# Side-chain replacements in a minibinder against a bacterial pyrophosphokinase

The target was bacterial 2-amino-4-hydroxy-6-hydroxymethyldihydropteridine pyrophosphokinase, an enzyme of folate biosynthesis.

Target sequence: MMLVLLGLGSNLGNRRRYLLTAIEKLAKHAKINVLSTSTIRETAAYGKTDQPDFLNAAIKIETELSALELLKLTQKIEIQLGRKRTEHWGPRTIDIDILFFGNKVVALPQLQIPHPEIPKRKFVLEPLNEICPNFIDPISQKKIKDLYKEIL

Starting 73-residue minibinder: QMTEEEIEEKLEELEEDMEILLRMRRRFLRRARANGRSSGGRFSRRFREQLDFFRFLMRQLREAQEEYNEVRR

The two are predicted to dock like this:
């Protein structure tokens, strides 16, 4: 079993329902156990300032899936919930990002782990700090709580 | 100020959110009962870690129900 941290975001439609449905689809998978979920927070949209605000959360899971298998699952869930992949910064029904996959570093065209936005974004670090403040980023070797303090 | 139609839409959304949460809670409880019987009443460390997820579900249900009651008022 591998410990994995996921980021969830939605700023289109019934945002809370999209987050909850994504969590349910993950929790139903035979090779996934959901361990904890951060509070759901509202944050300003990144990129386009006139976009609707996001609802964001982080979740901690454990899984028997490989990083690529997990990516395929998260992409399948995103497609099932109507994600359109035409804009990087546009509104989204659901985003499911793999933030950390244990202490592994993955650098593939379709998959970067740890996710490169983690140290830059409060909307990522704040929910992570809530559920796993002592988790160690394999790149920086810093705890999540220390990364969060650096961007305050 | 919400219109009557907006109120009805909001109540339907909250009902749907609560249905999702209730399904997840029922699944969690079924798995908890199965684990207890399988392990002779001992909870695994994994199950204890999942209690945070259960607490999230309960809090989300309380918040959704409170909002439902306020909108329905």
């Amino acid at each position: 079993m591998m410990l994995v941290l996921l980021g969830l975001g939605s700023n289109l439609g019934n945002r809370r329902r999209y987050l909850l449905t994504a969590i349910e689809k993950l929790a139903k998978h035979a090779k996934i156990n959901v361990l904890s979920t951060s509070t759901i927070r509202e944050t300003a949209a990144y990129g386009k300032t006139d976009q609707p605000d996001f609802l964001n959360a982080a979740i901690k899971i454990e899984t028997e899936l490989s990083a690529l298998e997990l990516l395929k699952l998260t992409q399948k869930i995103e497609i099932q919930l109507g994600r359109k992949r035409t804009e990087h910064w546009g509104p989204r029904t659901i985003d499911i990002d793999i933030l950390f996959f244990g202490n592994k570093v993955v650098a593939l065209p379709q998959l970067q782990i740890p996710h490169p936005e983690i140290p830059k974004r409060k909307f990522v670090l704040e929910p992570l700090n809530e559920i796993c403040p002592n988790f160690i980023d394999p790149i920086s070797q810093k705890k999540i709580k220390d990364l969060y303090k650096e961007i305050l | 100020q919400m219109t009557e139609e907006e109120i009805e839409e909001k109540l339907e959304e909250l009902e749907e959110d609560m249905e999702i949460l209730l399904r997840m809670r029922r699944r969690f409880l079924r798995r908890a009962r199965a684990n207890g019987r399988s392990s002779g009443g001992r909870f695994s460390r994994r199950f204890r870690e999942q209690l945070d997820f259960f607490r999230f579900l309960m809090r989300q249900l309380r918040e959704a129900q409170e909002e439902y009651n306020e909108v329905r008022r």

The site spanned a target helix bearing Arg16, Arg17, Leu20, Ile23 and Glu24, and the neighbouring target strand from Asn33 to Thr39. All structures and binding outcomes were computed rather than measured.

Residues below belong to the binder unless assigned to the target. Each trial modified the parent, meaning the best design up to that point.

## Trial 1

Leu21→Asp/Arg27→Gln/Gln50→Phe was predicted to weaken binding greatly relative to the starting design. No reliable pose emerged. Leu21 had rested against target Leu20, Arg27 against target Lys28 and Gln50 against target Leu35. Burying a carboxylate beside leucine may have been costly.

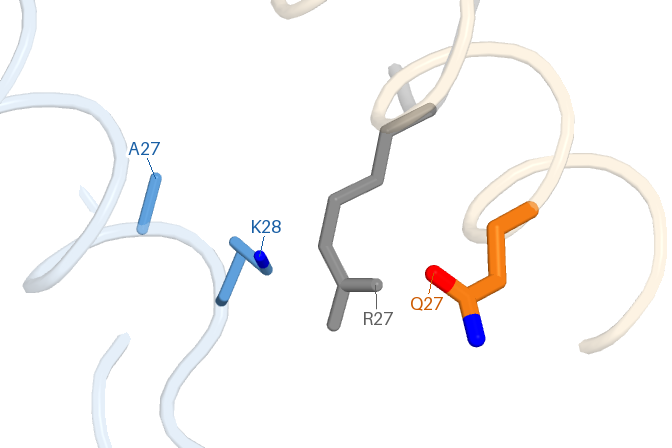
Arg27→Gln overlaid on the parent's pose near target Ala27 and Lys28, with the old side chain gray, the new orange and target residues blue. Dashes in these pictures mark polar contacts in a single prediction; only those that persist from model to model count as bonds in the text.

## Trial 2

Glu13→Asp/Arg46→Gln/Phe53→Met amounted to a large predicted loss for binding. Asp13 gained a salt bridge to target Arg17, but the bridge from position 46 to target Glu62 disappeared. Met53 lacked phenylalanine's contact with target Ile23 and its backbone hydrogen bond to target Leu35, suggesting poorer anchoring.

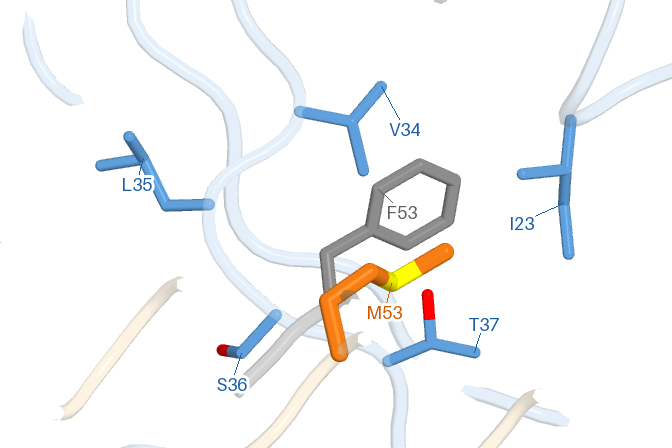
Phe53→Met with target Ile23 and Val34 through Thr37.

## Trial 3

With Leu21→Thr/Met24→Tyr/Arg59→Leu in place, modelled binding was far weaker than the parent's. The binder could not be placed with confidence. Met24 had lain against target Ile23 and Glu24, where a rigid ring may fit poorly, and threonine offered target Leu20 less nonpolar surface.

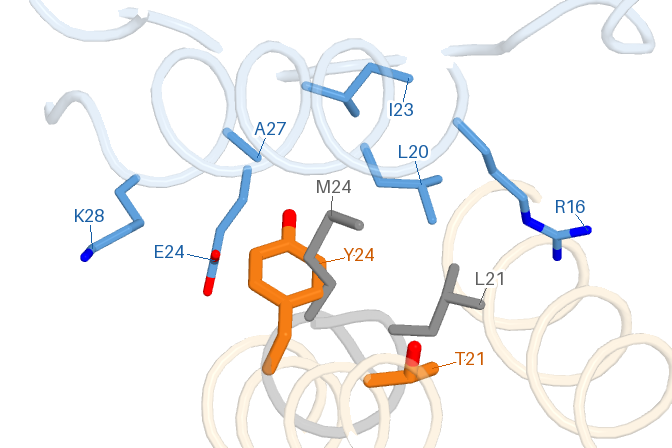
Met24→Tyr/Leu21→Thr overlaid on the parent's pose near target Leu20, Ile23 and Glu24.

## Trial 4

In the Arg31→Lys/Phe56→Trp/Ala64→Leu variant, predicted recognition of the target improved. Trp56 preserved packing against target Leu20, Ile23, Thr37 and Ile40 and added a hydrogen bond to the target Ser38 backbone, plausibly through the indole NH that phenylalanine lacks. Leu64 packed against target Arg16, while Lys31 kept the hydrogen bond to target Asn33. Their contributions were not separated, and all three were carried forward.

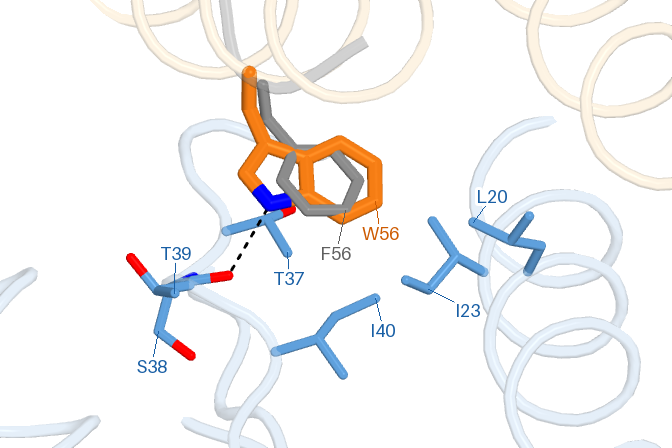
Phe56→Trp with target Leu20, Ile23, Thr37, Ser38 and Ile40.

## Trial 5

Asp17→Met/Gln60→Asn/Asn69→Asp left predicted binding essentially unchanged, and the parent was retained. Met17 exchanged a salt bridge with target Arg16 for packing, possibly an even trade, while Leu64 lost its contact with that arginine.

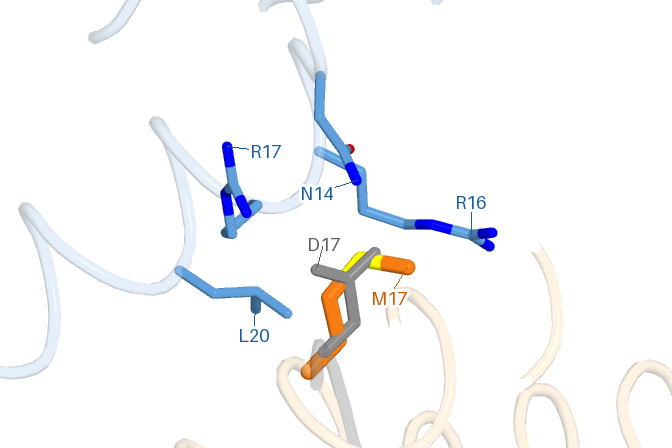
Asp17→Met with target Arg16, Arg17 and Leu20.

## Trial 6

Leu22→Arg/Arg27→Ala/Asp52→Pro represented a predicted gain for binding. The contacts did not explain it: Arg22 made no lasting contact, Ala27 gave up target Lys28, and Pro52 met target Ser36 as aspartate had. Proline may have helped by removing a charge or restraining the backbone. This variant became the parent.

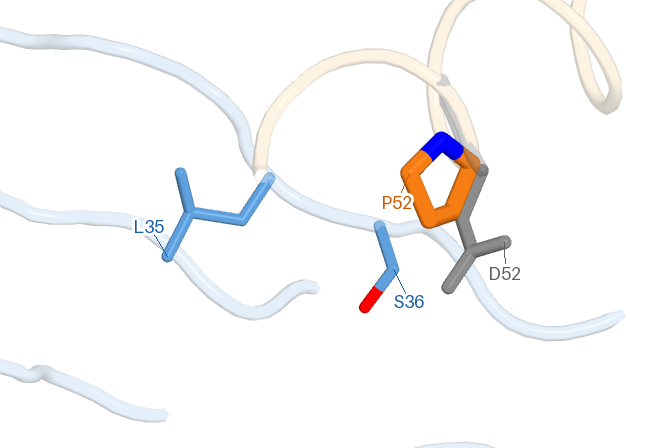
Asp52→Pro with target Leu35 and Ser36.

## Trial 7

With Arg46→Phe/Pro52→Asn/Phe53→Asp in place, computed binding was far weaker. Asp53 hydrogen-bonded to target Thr37 but abandoned target Ile23 and Val34, and Trp56 lost target Leu20 and Ile23. Positions 46 and 52 also disengaged. The new polar bonds apparently could not offset these losses.

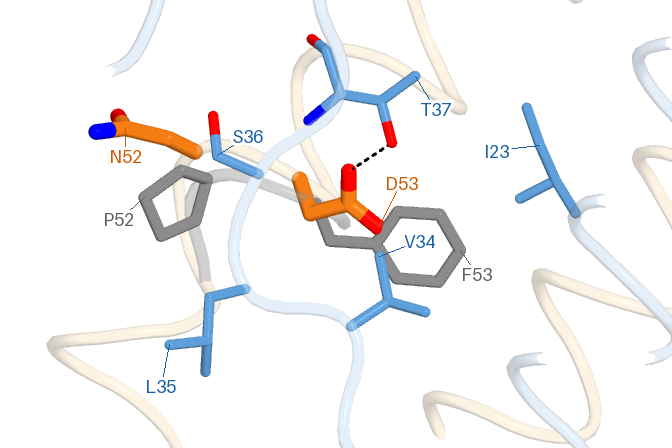
Phe53→Asp/Pro52→Asn with target Ile23 and Val34 through Thr37.

## Trial 8

In the Glu19→Ala/Gln60→Asn/Glu70→Arg variant, predicted recognition roughly equalled that of the parent, which was kept. Positions 19 and 70 had no stable target partners, and either amide at position 60 only grazed target Ile40.

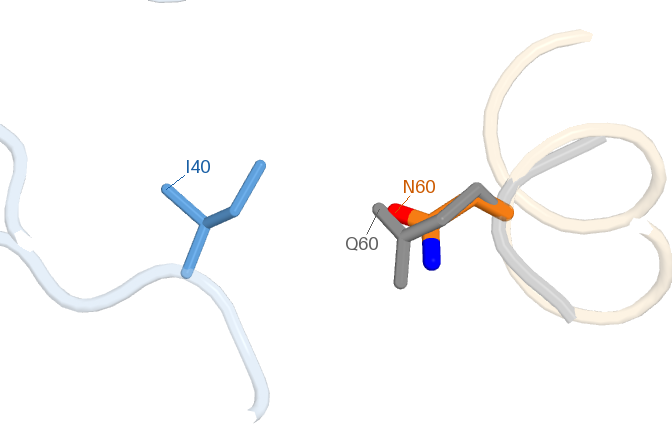
Gln60→Asn with target Ile40.

## Trial 9

Gln1→Ser/Glu16→Gly/Asp17→Met left modelled binding about the same and was not adopted. The salt bridges to target Arg16 and Arg17 both vanished, while Met17 lay against these arginines and target Leu20. Packing along their aliphatic stems may have compensated.

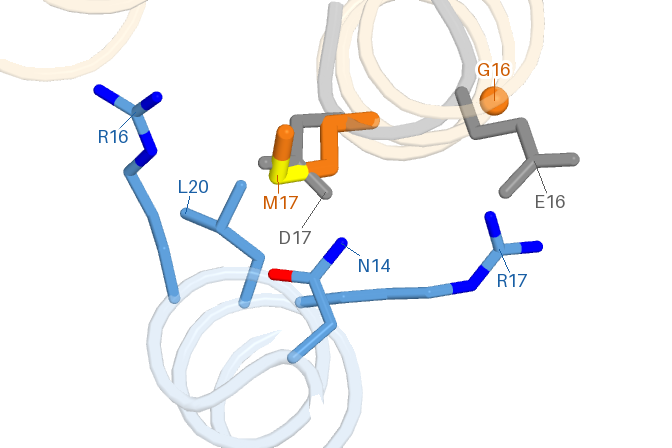
Asp17→Met/Glu16→Gly with target Arg16, Arg17 and Leu20.

## Trial 10

Glu16→Gly/Asp17→Met/Gln60→Asn was roughly neutral for predicted binding, so the parent stood. Packing again replaced the arginine salt bridges, reinforcing the inference that they were dispensable. Phe53 gained contact with target Ala27, while Leu64 lost target Arg16.

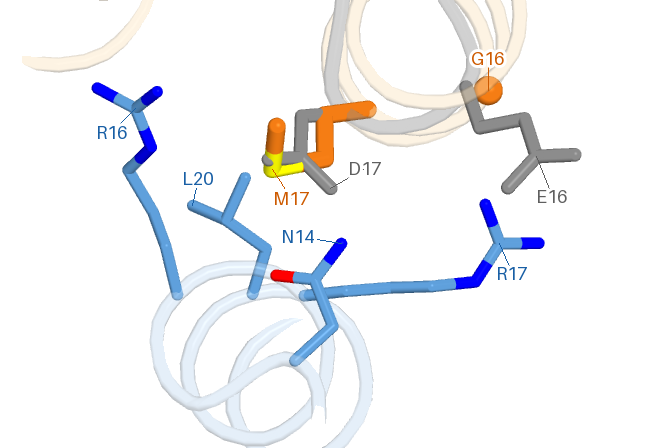
Asp17→Met/Glu16→Gly with target Asn14, Arg16, Arg17 and Leu20.

## Trial 11

With Leu14→Trp/Met24→Lys/Phe53→Leu in place, expected binding was far weaker than the parent's. No dependable complex was obtained. Met24 and Phe53 had both covered target Ile23, so introducing a charge and removing a ring may have disrupted one shared hydrophobic patch.

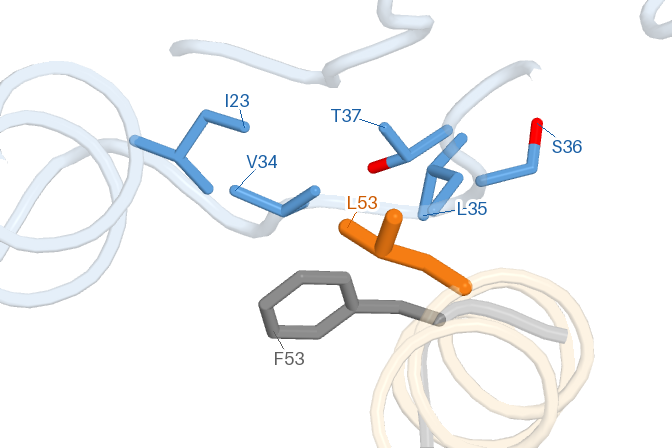
Phe53→Leu overlaid on the parent's pose near target Ile23, Val34 and Leu35.

## Trial 12

In the Ile20→Pro/Gln50→Phe/Phe53→Trp variant, predicted recognition was much poorer. Trp53 lost target Ile23 and the backbone bond to target Leu35, suggesting that aromatic character alone was insufficient. Pro20 lost target Arg17 and may have distorted the first helix. Phe50 added packing against target Leu35 without rescuing the design.

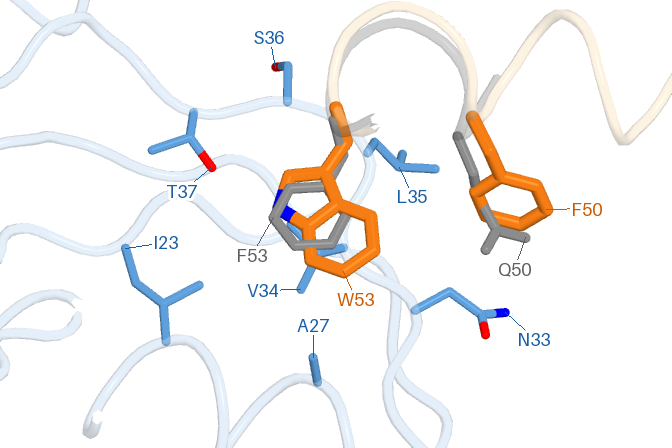
Phe53→Trp/Gln50→Phe with target Ile23, Ala27 and Asn33 through Thr37.

## Trial 13

Glu13→Met/Glu16→Arg/Glu49→Asp left computed binding about level with the parent's and was not kept. Met13 lost a hydrogen bond to target Asn14, and Arg16 faced target Arg17 with a like charge instead of a salt bridge. Relief of the repulsion between position 49 and target Glu62 may have balanced this.

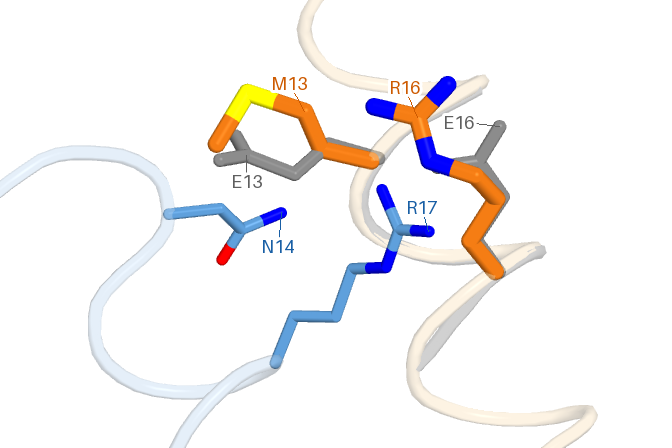
Glu16→Arg/Glu13→Met with target Asn14 and Arg17.

## Trial 14

Glu13→Tyr/Arg46→Trp/Trp56→Asn was a predicted loss for binding. Asn56 hydrogen-bonded to target Thr37 but forfeited the indole's broad packing and its bond to target Ser38, a likely cost. The salt bridge to target Glu62 and the hydrogen bond to target Asn14 also disappeared, leaving the cause unresolved.

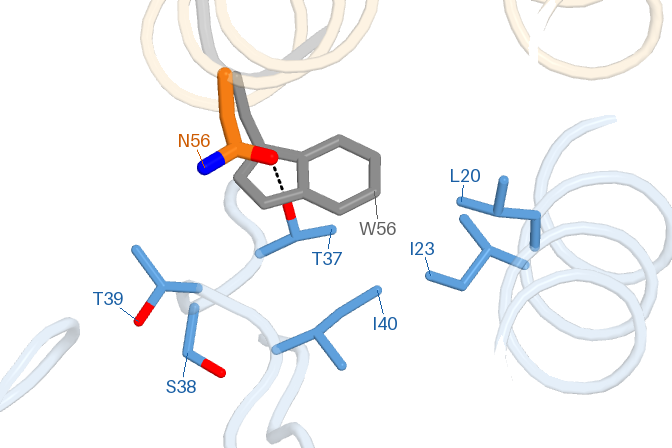
Trp56→Asn with target Leu20, Ile23, Thr37, Ser38 and Ile40.

## Trial 15

With Met24→Trp/Arg59→Ser/Glu67→Gln in place, modelled binding was far weaker. The pose was uncertain. Because Arg59 and Glu67 had made little or no target contact, crowding of target Ile23 and Glu24 by Trp24 was the simplest interpretation.

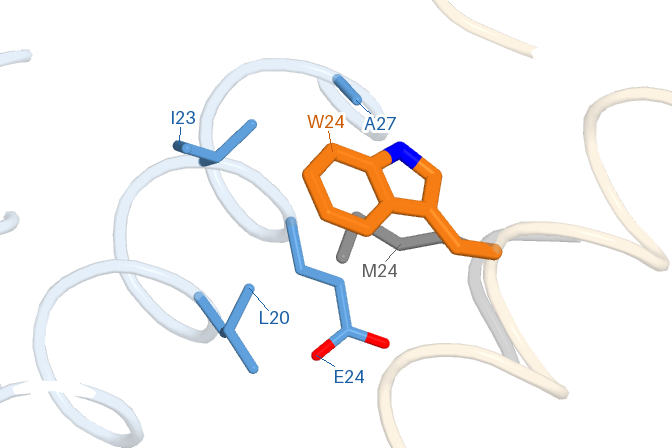
Met24→Trp overlaid on the parent's pose near target Leu20, Ile23, Glu24 and Ala27.

## Trial 16

In the Arg46→Ile/Pro52→Leu/Glu67→Gly variant, predicted recognition was poorer than in the parent. Uncharged Ile46 could not pair with target Glu62, and Leu52 left target Ser36. The binder shifted on the target, suggesting that these contacts had helped to position it.

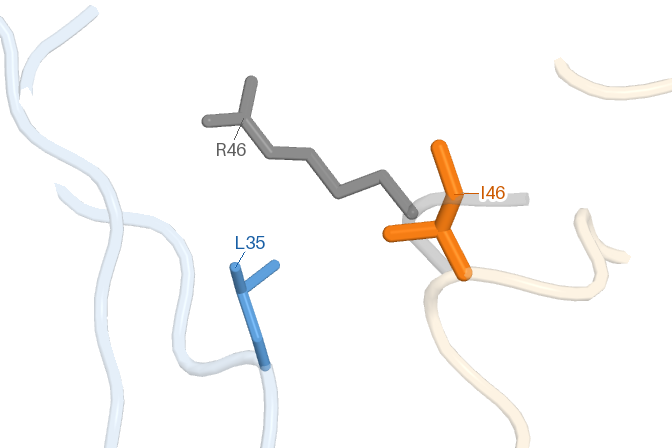
Arg46→Ile near target Leu35, with the parent overlaid on the new pose.

## Trial 17

Ile20→Phe/Arg23→Lys/Gln50→Glu was predicted to weaken binding sharply. No convincing placement was found. Ile20 had nestled among target Arg17, Leu20 and Glu24, perhaps too tightly for a phenyl ring. Changes to Arg23's salt bridge with target Glu24, or Gln50's contact with target Asn33, could also have contributed.

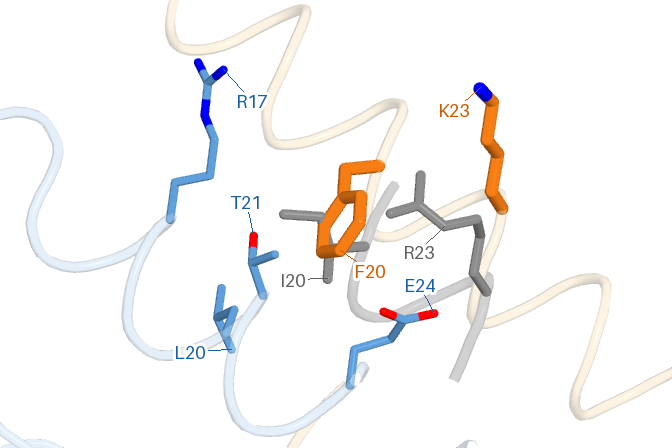
Ile20→Phe/Arg23→Lys overlaid on the parent's pose near target Arg17, Leu20, Thr21 and Glu24.

## Final design and site preferences

The best design came from trial 6 and carried Leu22→Arg/Arg27→Ala/Arg31→Lys/Asp52→Pro/Phe56→Trp/Ala64→Leu. Its interface was confidently modelled, and its predicted binding exceeded that of the starting design.

Final sequence: QMTEEEIEEKLEELEEDMEILRRMRRAFLRKARANGRSSGGRFSRRFREQLPFFRWLMRQLRELQEEYNEVRR

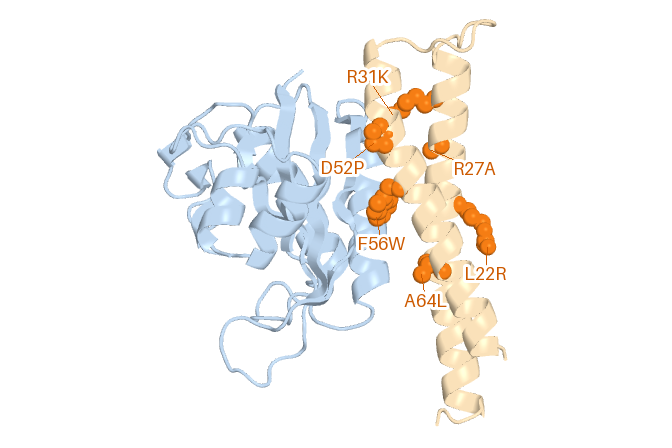
The final complex, with the target pale blue, the binder pale orange and side chains differing from the start as orange spheres.

The predictions favored a hydrophobic core over target Leu20 and Ile23, although grouped replacements made each positional preference an inference. On the binder's first helix, this meant nonaromatic, nonpolar Ile20, Leu21 and Met24. On the second, it meant Phe53 and Trp56, which combined ring packing with hydrogen bonds to the target strand's backbone. Around this core, the favored design paired Arg46 with target Glu62 and Arg23 with target Glu24, and set Pro52 against target Ser36.

Positions 13, 16, 17 and 60 tolerated change, even at the expense of salt bridges. The predictions argued against polar residues at 21, rings or lysine at 24, proline or phenylalanine at 20, a small polar residue at 56, and every tested replacement of Arg46 or Phe53.